# An antibody Fv against a Prochlorococcus DUF2555 protein

The target was a small, acidic DUF2555 domain-containing protein from Prochlorococcus. The site considered here comprised a helical stretch with exposed hydrophobic side chains and the polar loops nearby.

Target sequence: MKFISENQISAELVNSFDEEMTIELAKRLEEDNYNTPFDGLKDWHLLRALAINRPELTTNYIHLLDQEPFDEN

Starting Fv: VH: QVQLVESGGGLVKPGGSLRLSCAASGFTLGDAWVSWVRQAPGKGLEWVGRINKKKNGGTTDYAAPVKGRFTFSRDDSKNTLYLQMSSLKTEDTALYYCTTDTLKPGRPPTIKNYWGQGTLVTVSS VL: DIQMTQSPSSLSASVGDRVTITCRASQSIDQGLNWYQQKPGKAPKFLIYAASTLAGGVPSRFRGSGSGTDFTLTISSLQPEDFATYYCQQFYTVPWTFGQGTKVEIK

All structures and binding effects described here came from computation, not measurement. Residues are numbered sequentially along each chain, not by an antibody scheme.

## CDR-H3, CDR-H1 and CDR-L1

The starting design could not be placed reliably on the target, so its residues had no assignable contacts. The first mutant combined heavy-chain p.Tyr114Gln with light-chain p.Asp30Lys and p.Gly32Phe. It was predicted to bind less tightly than the start, then the running best, and its position remained uncertain.

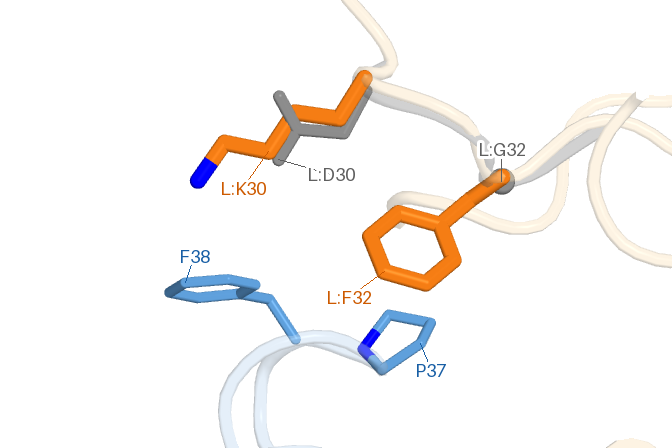
Light-chain p.Asp30Lys and p.Gly32Phe near target Pro37 and Phe38, with the old binder overlaid on the new pose (old side chains gray, new orange, target blue). Each close-up shows one of several predicted models, with close polar atoms joined by dashes; a bond that most other predictions lack is treated as absent in the text.

Heavy-chain p.Gly106Lys and light-chain p.Gly32Leu replaced two glycines. Predicted engagement was impaired, again without a dependable pose. Larger side chains can restrict loop shapes, but no contacts supported that explanation.

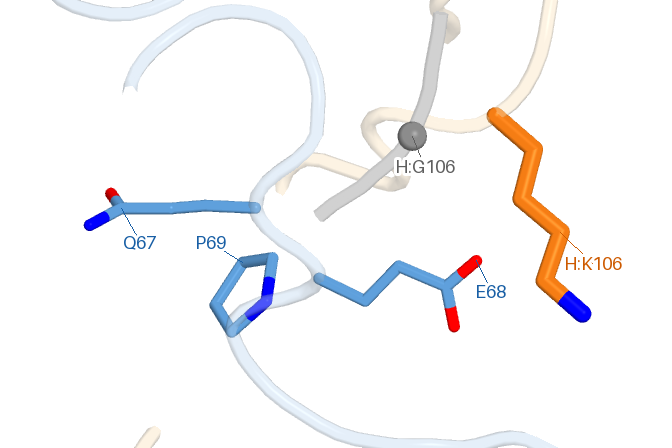
Heavy-chain p.Gly106Lys near target Gln67, Glu68 and Pro69.

Heavy-chain p.Pro109Gly and p.Tyr114Gln removed two rings from CDR-H3. Together they disfavored binding in the prediction, and the placement stayed too uncertain to show why.

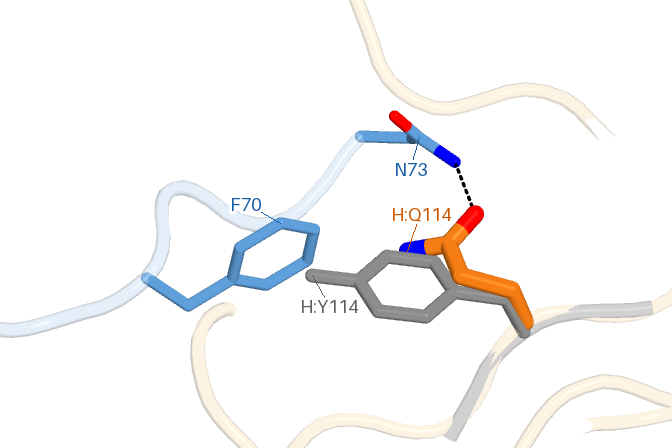
Heavy-chain p.Tyr114Gln near target Phe70 and Asn73, with the old binder overlaid on the new pose.

Heavy-chain p.Leu103Phe came with light-chain p.Asp30Val and p.Gly32Ala. Their computed effect was detrimental, with no settled pose. Every mutant replacing light-chain Gly32 had fared worse, although that position was never changed alone.

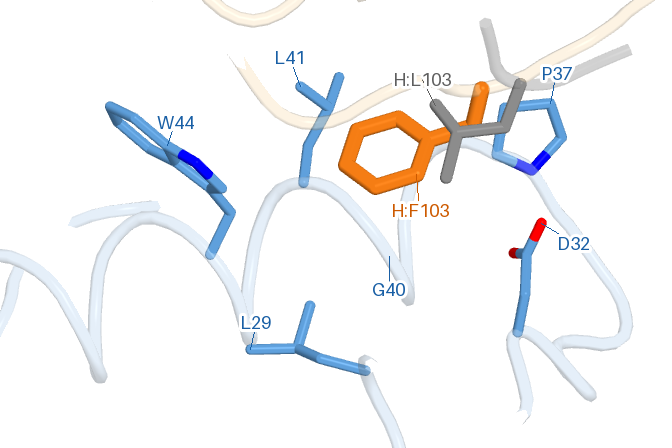
Heavy-chain p.Leu103Phe near target Leu29, Asp32, Pro37, Gly40, Leu41 and Trp44.

Heavy-chain p.Trp33Ser removed a large ring, and light-chain p.Gln31Asn shortened an amide side chain. This mutant was predicted to perform on par with the running best. It also lacked a reliable placement and was not kept.

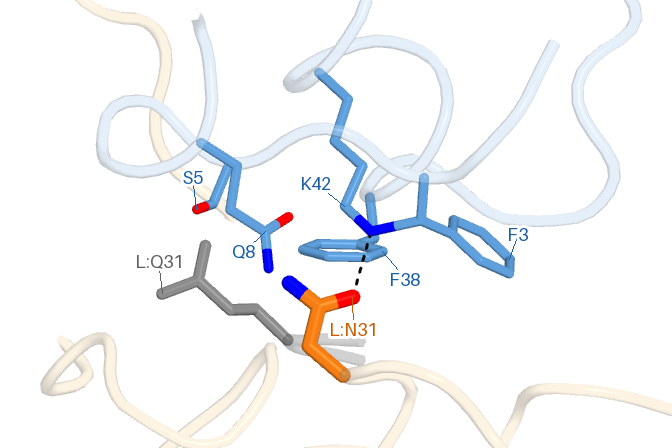
Light-chain p.Gln31Asn near target Phe3, Ser5, Gln8, Phe38 and Lys42.

Heavy-chain p.Trp33Met was paired with heavy-chain p.Pro105Tyr. Modelled binding was about level with the start, which remained the running best. With no defined interface, such a tie said little about either position.

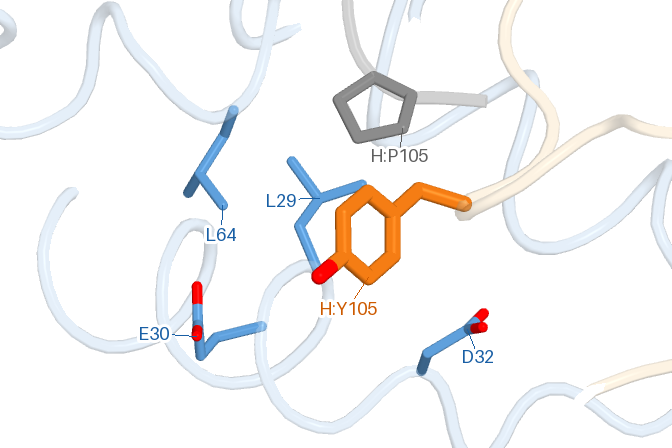
Heavy-chain p.Pro105Tyr near target Leu29, Glu30, Asp32 and Leu64, with the old binder overlaid on the new pose.

## CDR-H3 and CDR-L3

Heavy-chain p.Pro105Ala and light-chain p.Trp96Tyr replaced residues whose partners were still unknown. The complex was predicted to bind more tightly, and both swaps were carried forward. A credible pose emerged, with heavy-chain Ala105 against target Tyr34 and Gly40, and light-chain Tyr96 grazing target Asn35, Thr36 and Pro37. The smaller residues may have let the loops settle, though neither could be credited separately.

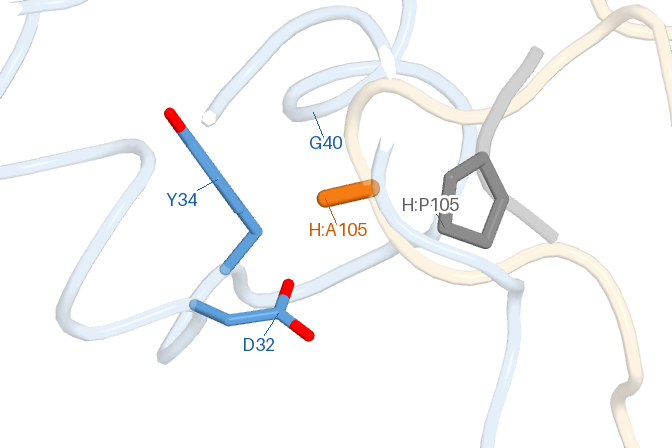
Heavy-chain p.Pro105Ala near target Asp32, Tyr34 and Gly40, with the old binder overlaid on the new pose.

Next came heavy-chain p.Leu103Phe and p.Thr110Val. Leu103 had no stable contact, and Thr110 only brushed target Glu68. Predicted engagement was greatly enhanced, making this the running best. Phe103 lay against target Pro37, Gly40 and Leu41, while Val110 had no steady partner. The pose shifted: heavy-chain Trp33 and Asn52 gained hydrogen bonds to target Asn35, and heavy-chain Ala105 left target Tyr34. A flat ring plausibly suited the helix surface left open by glycine. However, Phe103 was not isolated, and it had not rescued the earlier mutant carrying different swaps.

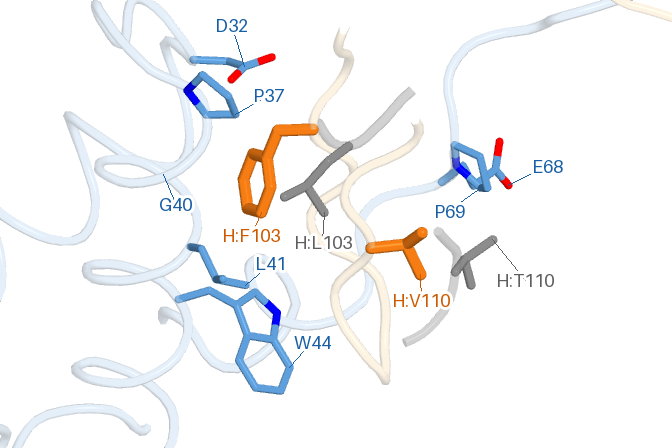
Heavy-chain p.Leu103Phe and p.Thr110Val near target Asp32, Pro37, Gly40, Leu41, Trp44, Glu68 and Pro69.

## Around target Pro37 and Phe38

Light-chain p.Gln31Lys and p.Phe91Ile altered two neighbors of target Phe38, the second of which also touched target Pro37. They had a roughly neutral influence on predicted binding and were not kept. Both new residues still met Phe38, but Ile91 missed Pro37, and light-chain Tyr92 lost Phe38. New contacts from heavy-chain Asp101 to target Pro37 and heavy-chain Arg107 to target Asp66 may have compensated.

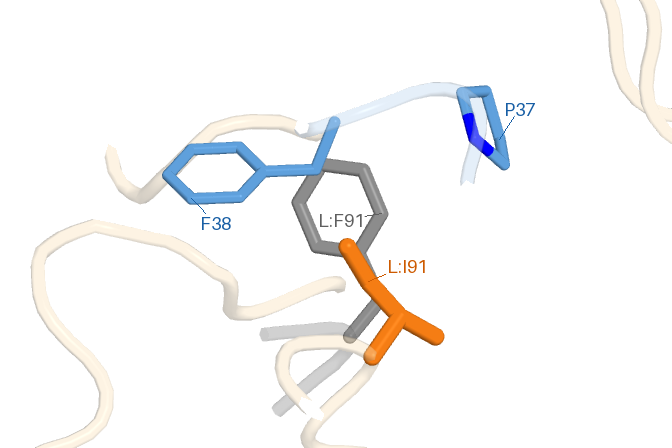
Light-chain p.Phe91Ile near target Pro37 and Phe38.

The next mutant repeated light-chain p.Gln31Lys and p.Phe91Ile and added heavy-chain p.Asp101Gln, at a residue that only skimmed target Pro37. The computed effect was strongly detrimental. Gln101 pressed against Pro37, but heavy-chain Gly106 and Arg107 lost their contacts with target Trp44. Because the light-chain pair alone had been neutral, p.Asp101Gln accounted for the drop in this background. The short, charged aspartate may have helped shape CDR-H3.

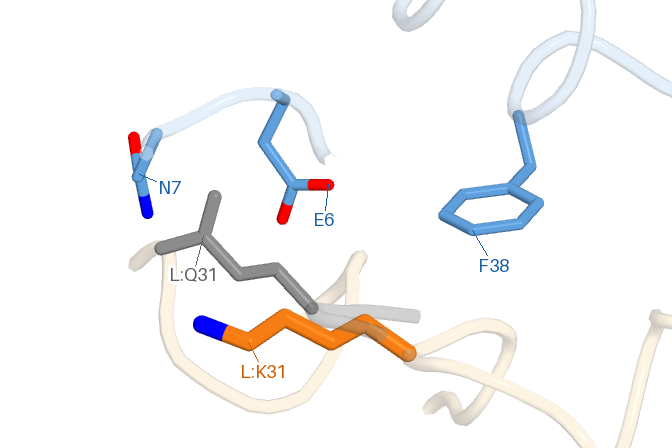
Light-chain p.Gln31Lys near target Glu6, Asn7 and Phe38.

Heavy-chain p.Ala105Val accompanied light-chain p.Gln31Ile and p.Tyr92Ala. Ala105 had rested on target Gln67 and shared a backbone hydrogen bond with it, while both light-chain residues touched target Phe38. The mutant was predicted to perform far worse than the running best. Val105 met target Leu29 and Trp44 instead of Gln67. Light-chain Ile31 and Ala92 still reached Phe38, with Ile31 adding target Ser5, but light-chain Asp30 lost its salt bridge to target Lys42. The rearranged loop, smaller side chain at 92 and lost charge pair could each have contributed.

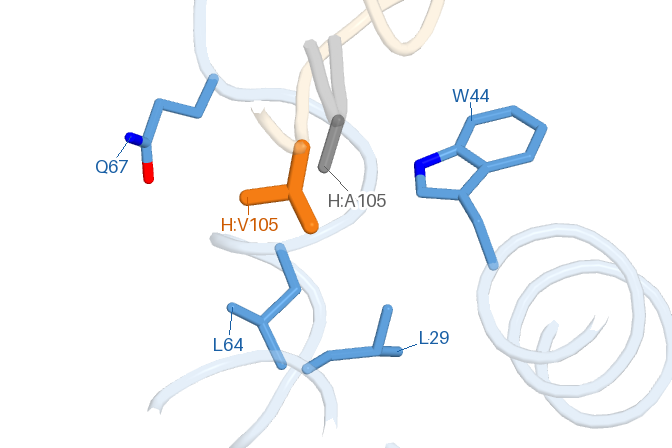
Heavy-chain p.Ala105Val near target Leu29, Trp44, Leu64 and Gln67.

## CDR-H2 and the target's Asp32 loop

Heavy-chain p.Lys53Leu, p.Thr102Ser and p.Ala105Pro came together. Lys53 had formed a salt bridge and a hydrogen bond with target Asp32, Thr102 had no steady contact, and Ala105 was bonded to target Gln67. Modelled binding was far worse than that of the running best. Leu53 scarcely reached Asp32, and Ser102 remained unengaged. Pro105, which has no backbone NH, touched Gln67 without the hydrogen bond. Heavy-chain Lys55 took up a salt bridge to Asp32, but heavy-chain Trp33 lost contacts along target Tyr34 to Thr36. The lost polar anchors probably mattered.

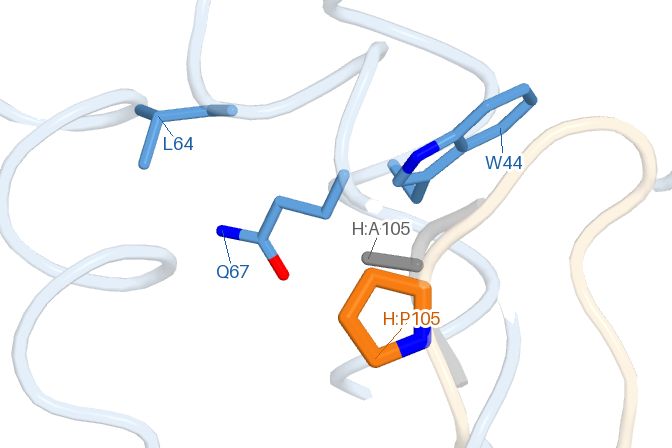
Heavy-chain p.Ala105Pro near target Trp44, Leu64 and Gln67.

Heavy-chain p.Asn56Val replaced a residue that touched target Asn33 and hydrogen-bonded to the backbone of target Tyr34. It came with heavy-chain p.Ile111Lys, at a residue resting on target Pro37. The complex was predicted to bind far less tightly. Val56 kept only Asn33, and Lys111 left Pro37 to graze target Asp71 and Glu72. The pose moved, breaking hydrogen bonds to target Asp32 and Asn35. Each swap seemed mismatched, one removing a hydrogen-bonding group and the other putting charge at a nonpolar contact.

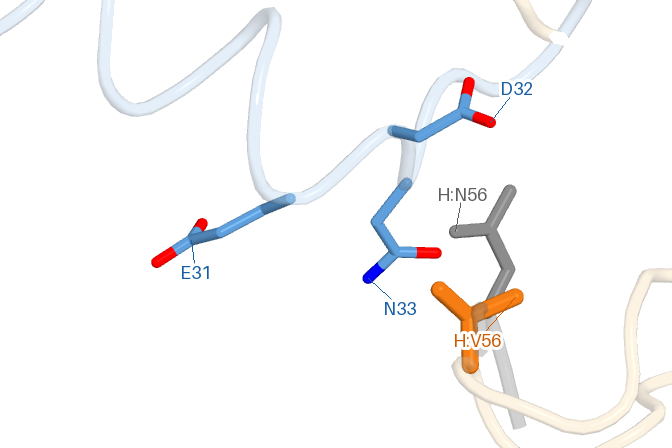
Heavy-chain p.Asn56Val near target Glu31, Asp32 and Asn33, with the old binder overlaid on the new pose.

## The CDR-H3 tip and target Trp44

Heavy-chain p.Arg107Asn was joined by light-chain p.Gln31Lys and p.Pro95Arg. Arg107 had contacted target Trp44 and Leu65 and formed a salt bridge with target Asp66, but lay near the positive target Arg48. Light-chain Gln31 touched target Phe38, and Pro95 had no steady partner. Predicted engagement was enhanced, and all three swaps were kept. Heavy-chain Asn107 sat against Trp44 and Asp66, light-chain Lys31 retained Phe38, and Arg95 made no lasting contact. Relief of repulsion from Arg48 may have outweighed the lost salt bridge, although the swaps were not separated.

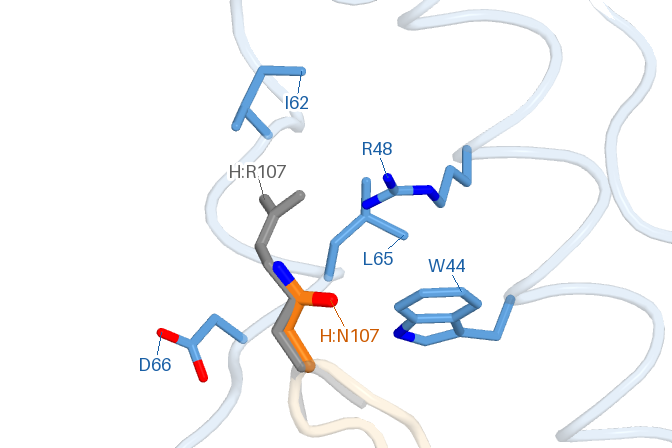
Heavy-chain p.Arg107Asn near target Trp44, Arg48, Ile62, Leu65 and Asp66.

Heavy-chain p.Gly106Tyr changed a residue whose backbone hydrogen-bonded to target Trp44, and light-chain p.Tyr96Arg changed one that lightly touched target Pro37. The pair strongly disfavored binding in the prediction and was not kept. Tyr106 preserved the bond and added target Gln67 and Pro69, while Arg96 still grazed Pro37. These contacts did not explain the decline. Loop strain or a poorly accommodated charge was possible.

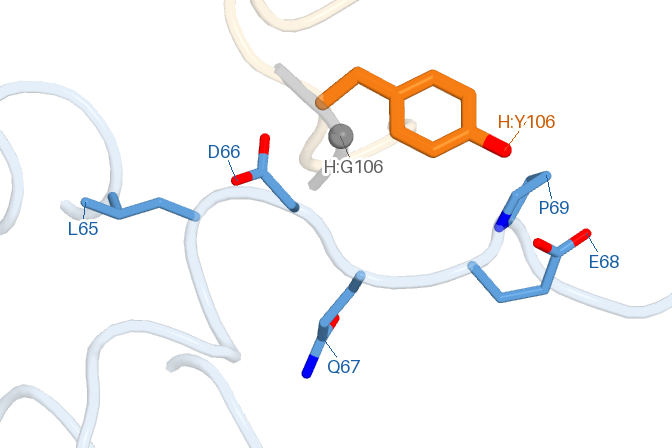
Heavy-chain p.Gly106Tyr near target Leu65, Asp66, Gln67, Glu68 and Pro69.

## The whole interface

The best design carried heavy-chain p.Leu103Phe, p.Pro105Ala, p.Arg107Asn and p.Thr110Val, with light-chain p.Gln31Lys, p.Pro95Arg and p.Trp96Tyr. It had a confidently modelled interface and was predicted to bind far better than the start.

Final Fv: VH: QVQLVESGGGLVKPGGSLRLSCAASGFTLGDAWVSWVRQAPGKGLEWVGRINKKKNGGTTDYAAPVKGRFTFSRDDSKNTLYLQMSSLKTEDTALYYCTTDTFKAGNPPVIKNYWGQGTLVTVSS VL: DIQMTQSPSSLSASVGDRVTITCRASQSIDKGLNWYQQKPGKAPKFLIYAASTLAGGVPSRFRGSGSGTDFTLTISSLQPEDFATYYCQQFYTVRYTFGQGTKVEIK

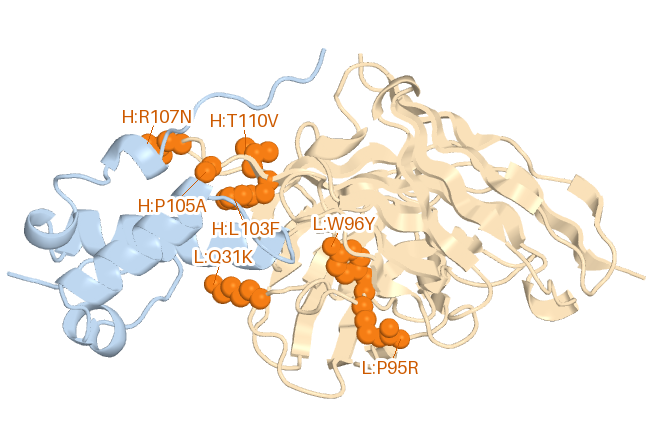
The final complex, with the target pale blue, the binder pale orange and side chains differing from the start as orange spheres.

The predictions favored aromatic and nonpolar cover for target Pro37, Phe38, Gly40 and Leu41, supplied by heavy-chain Phe103, Pro109 and Ile111 and light-chain Phe91 and Tyr92. At the edge of this patch, light-chain Asp30 paired with target Lys42. Along target Glu31 to Asn35 they favored hydrogen-bonding partners: heavy-chain Trp33, Arg50, Lys55 and Asn56, with Lys53 offering a positive charge to Asp32. Near target Trp44 and Gln67 they favored a compact loop of heavy-chain Ala105, Gly106 and Asn107, with backbone free to form hydrogen bonds.

The clearest swap to avoid was heavy-chain p.Asp101Gln. Evidence from combined swaps also argued against larger residues at heavy-chain 105 and 106, nonpolar replacements at heavy-chain 53 and 56, and positive charge at heavy-chain 111, at light-chain 96 or beside target Arg48.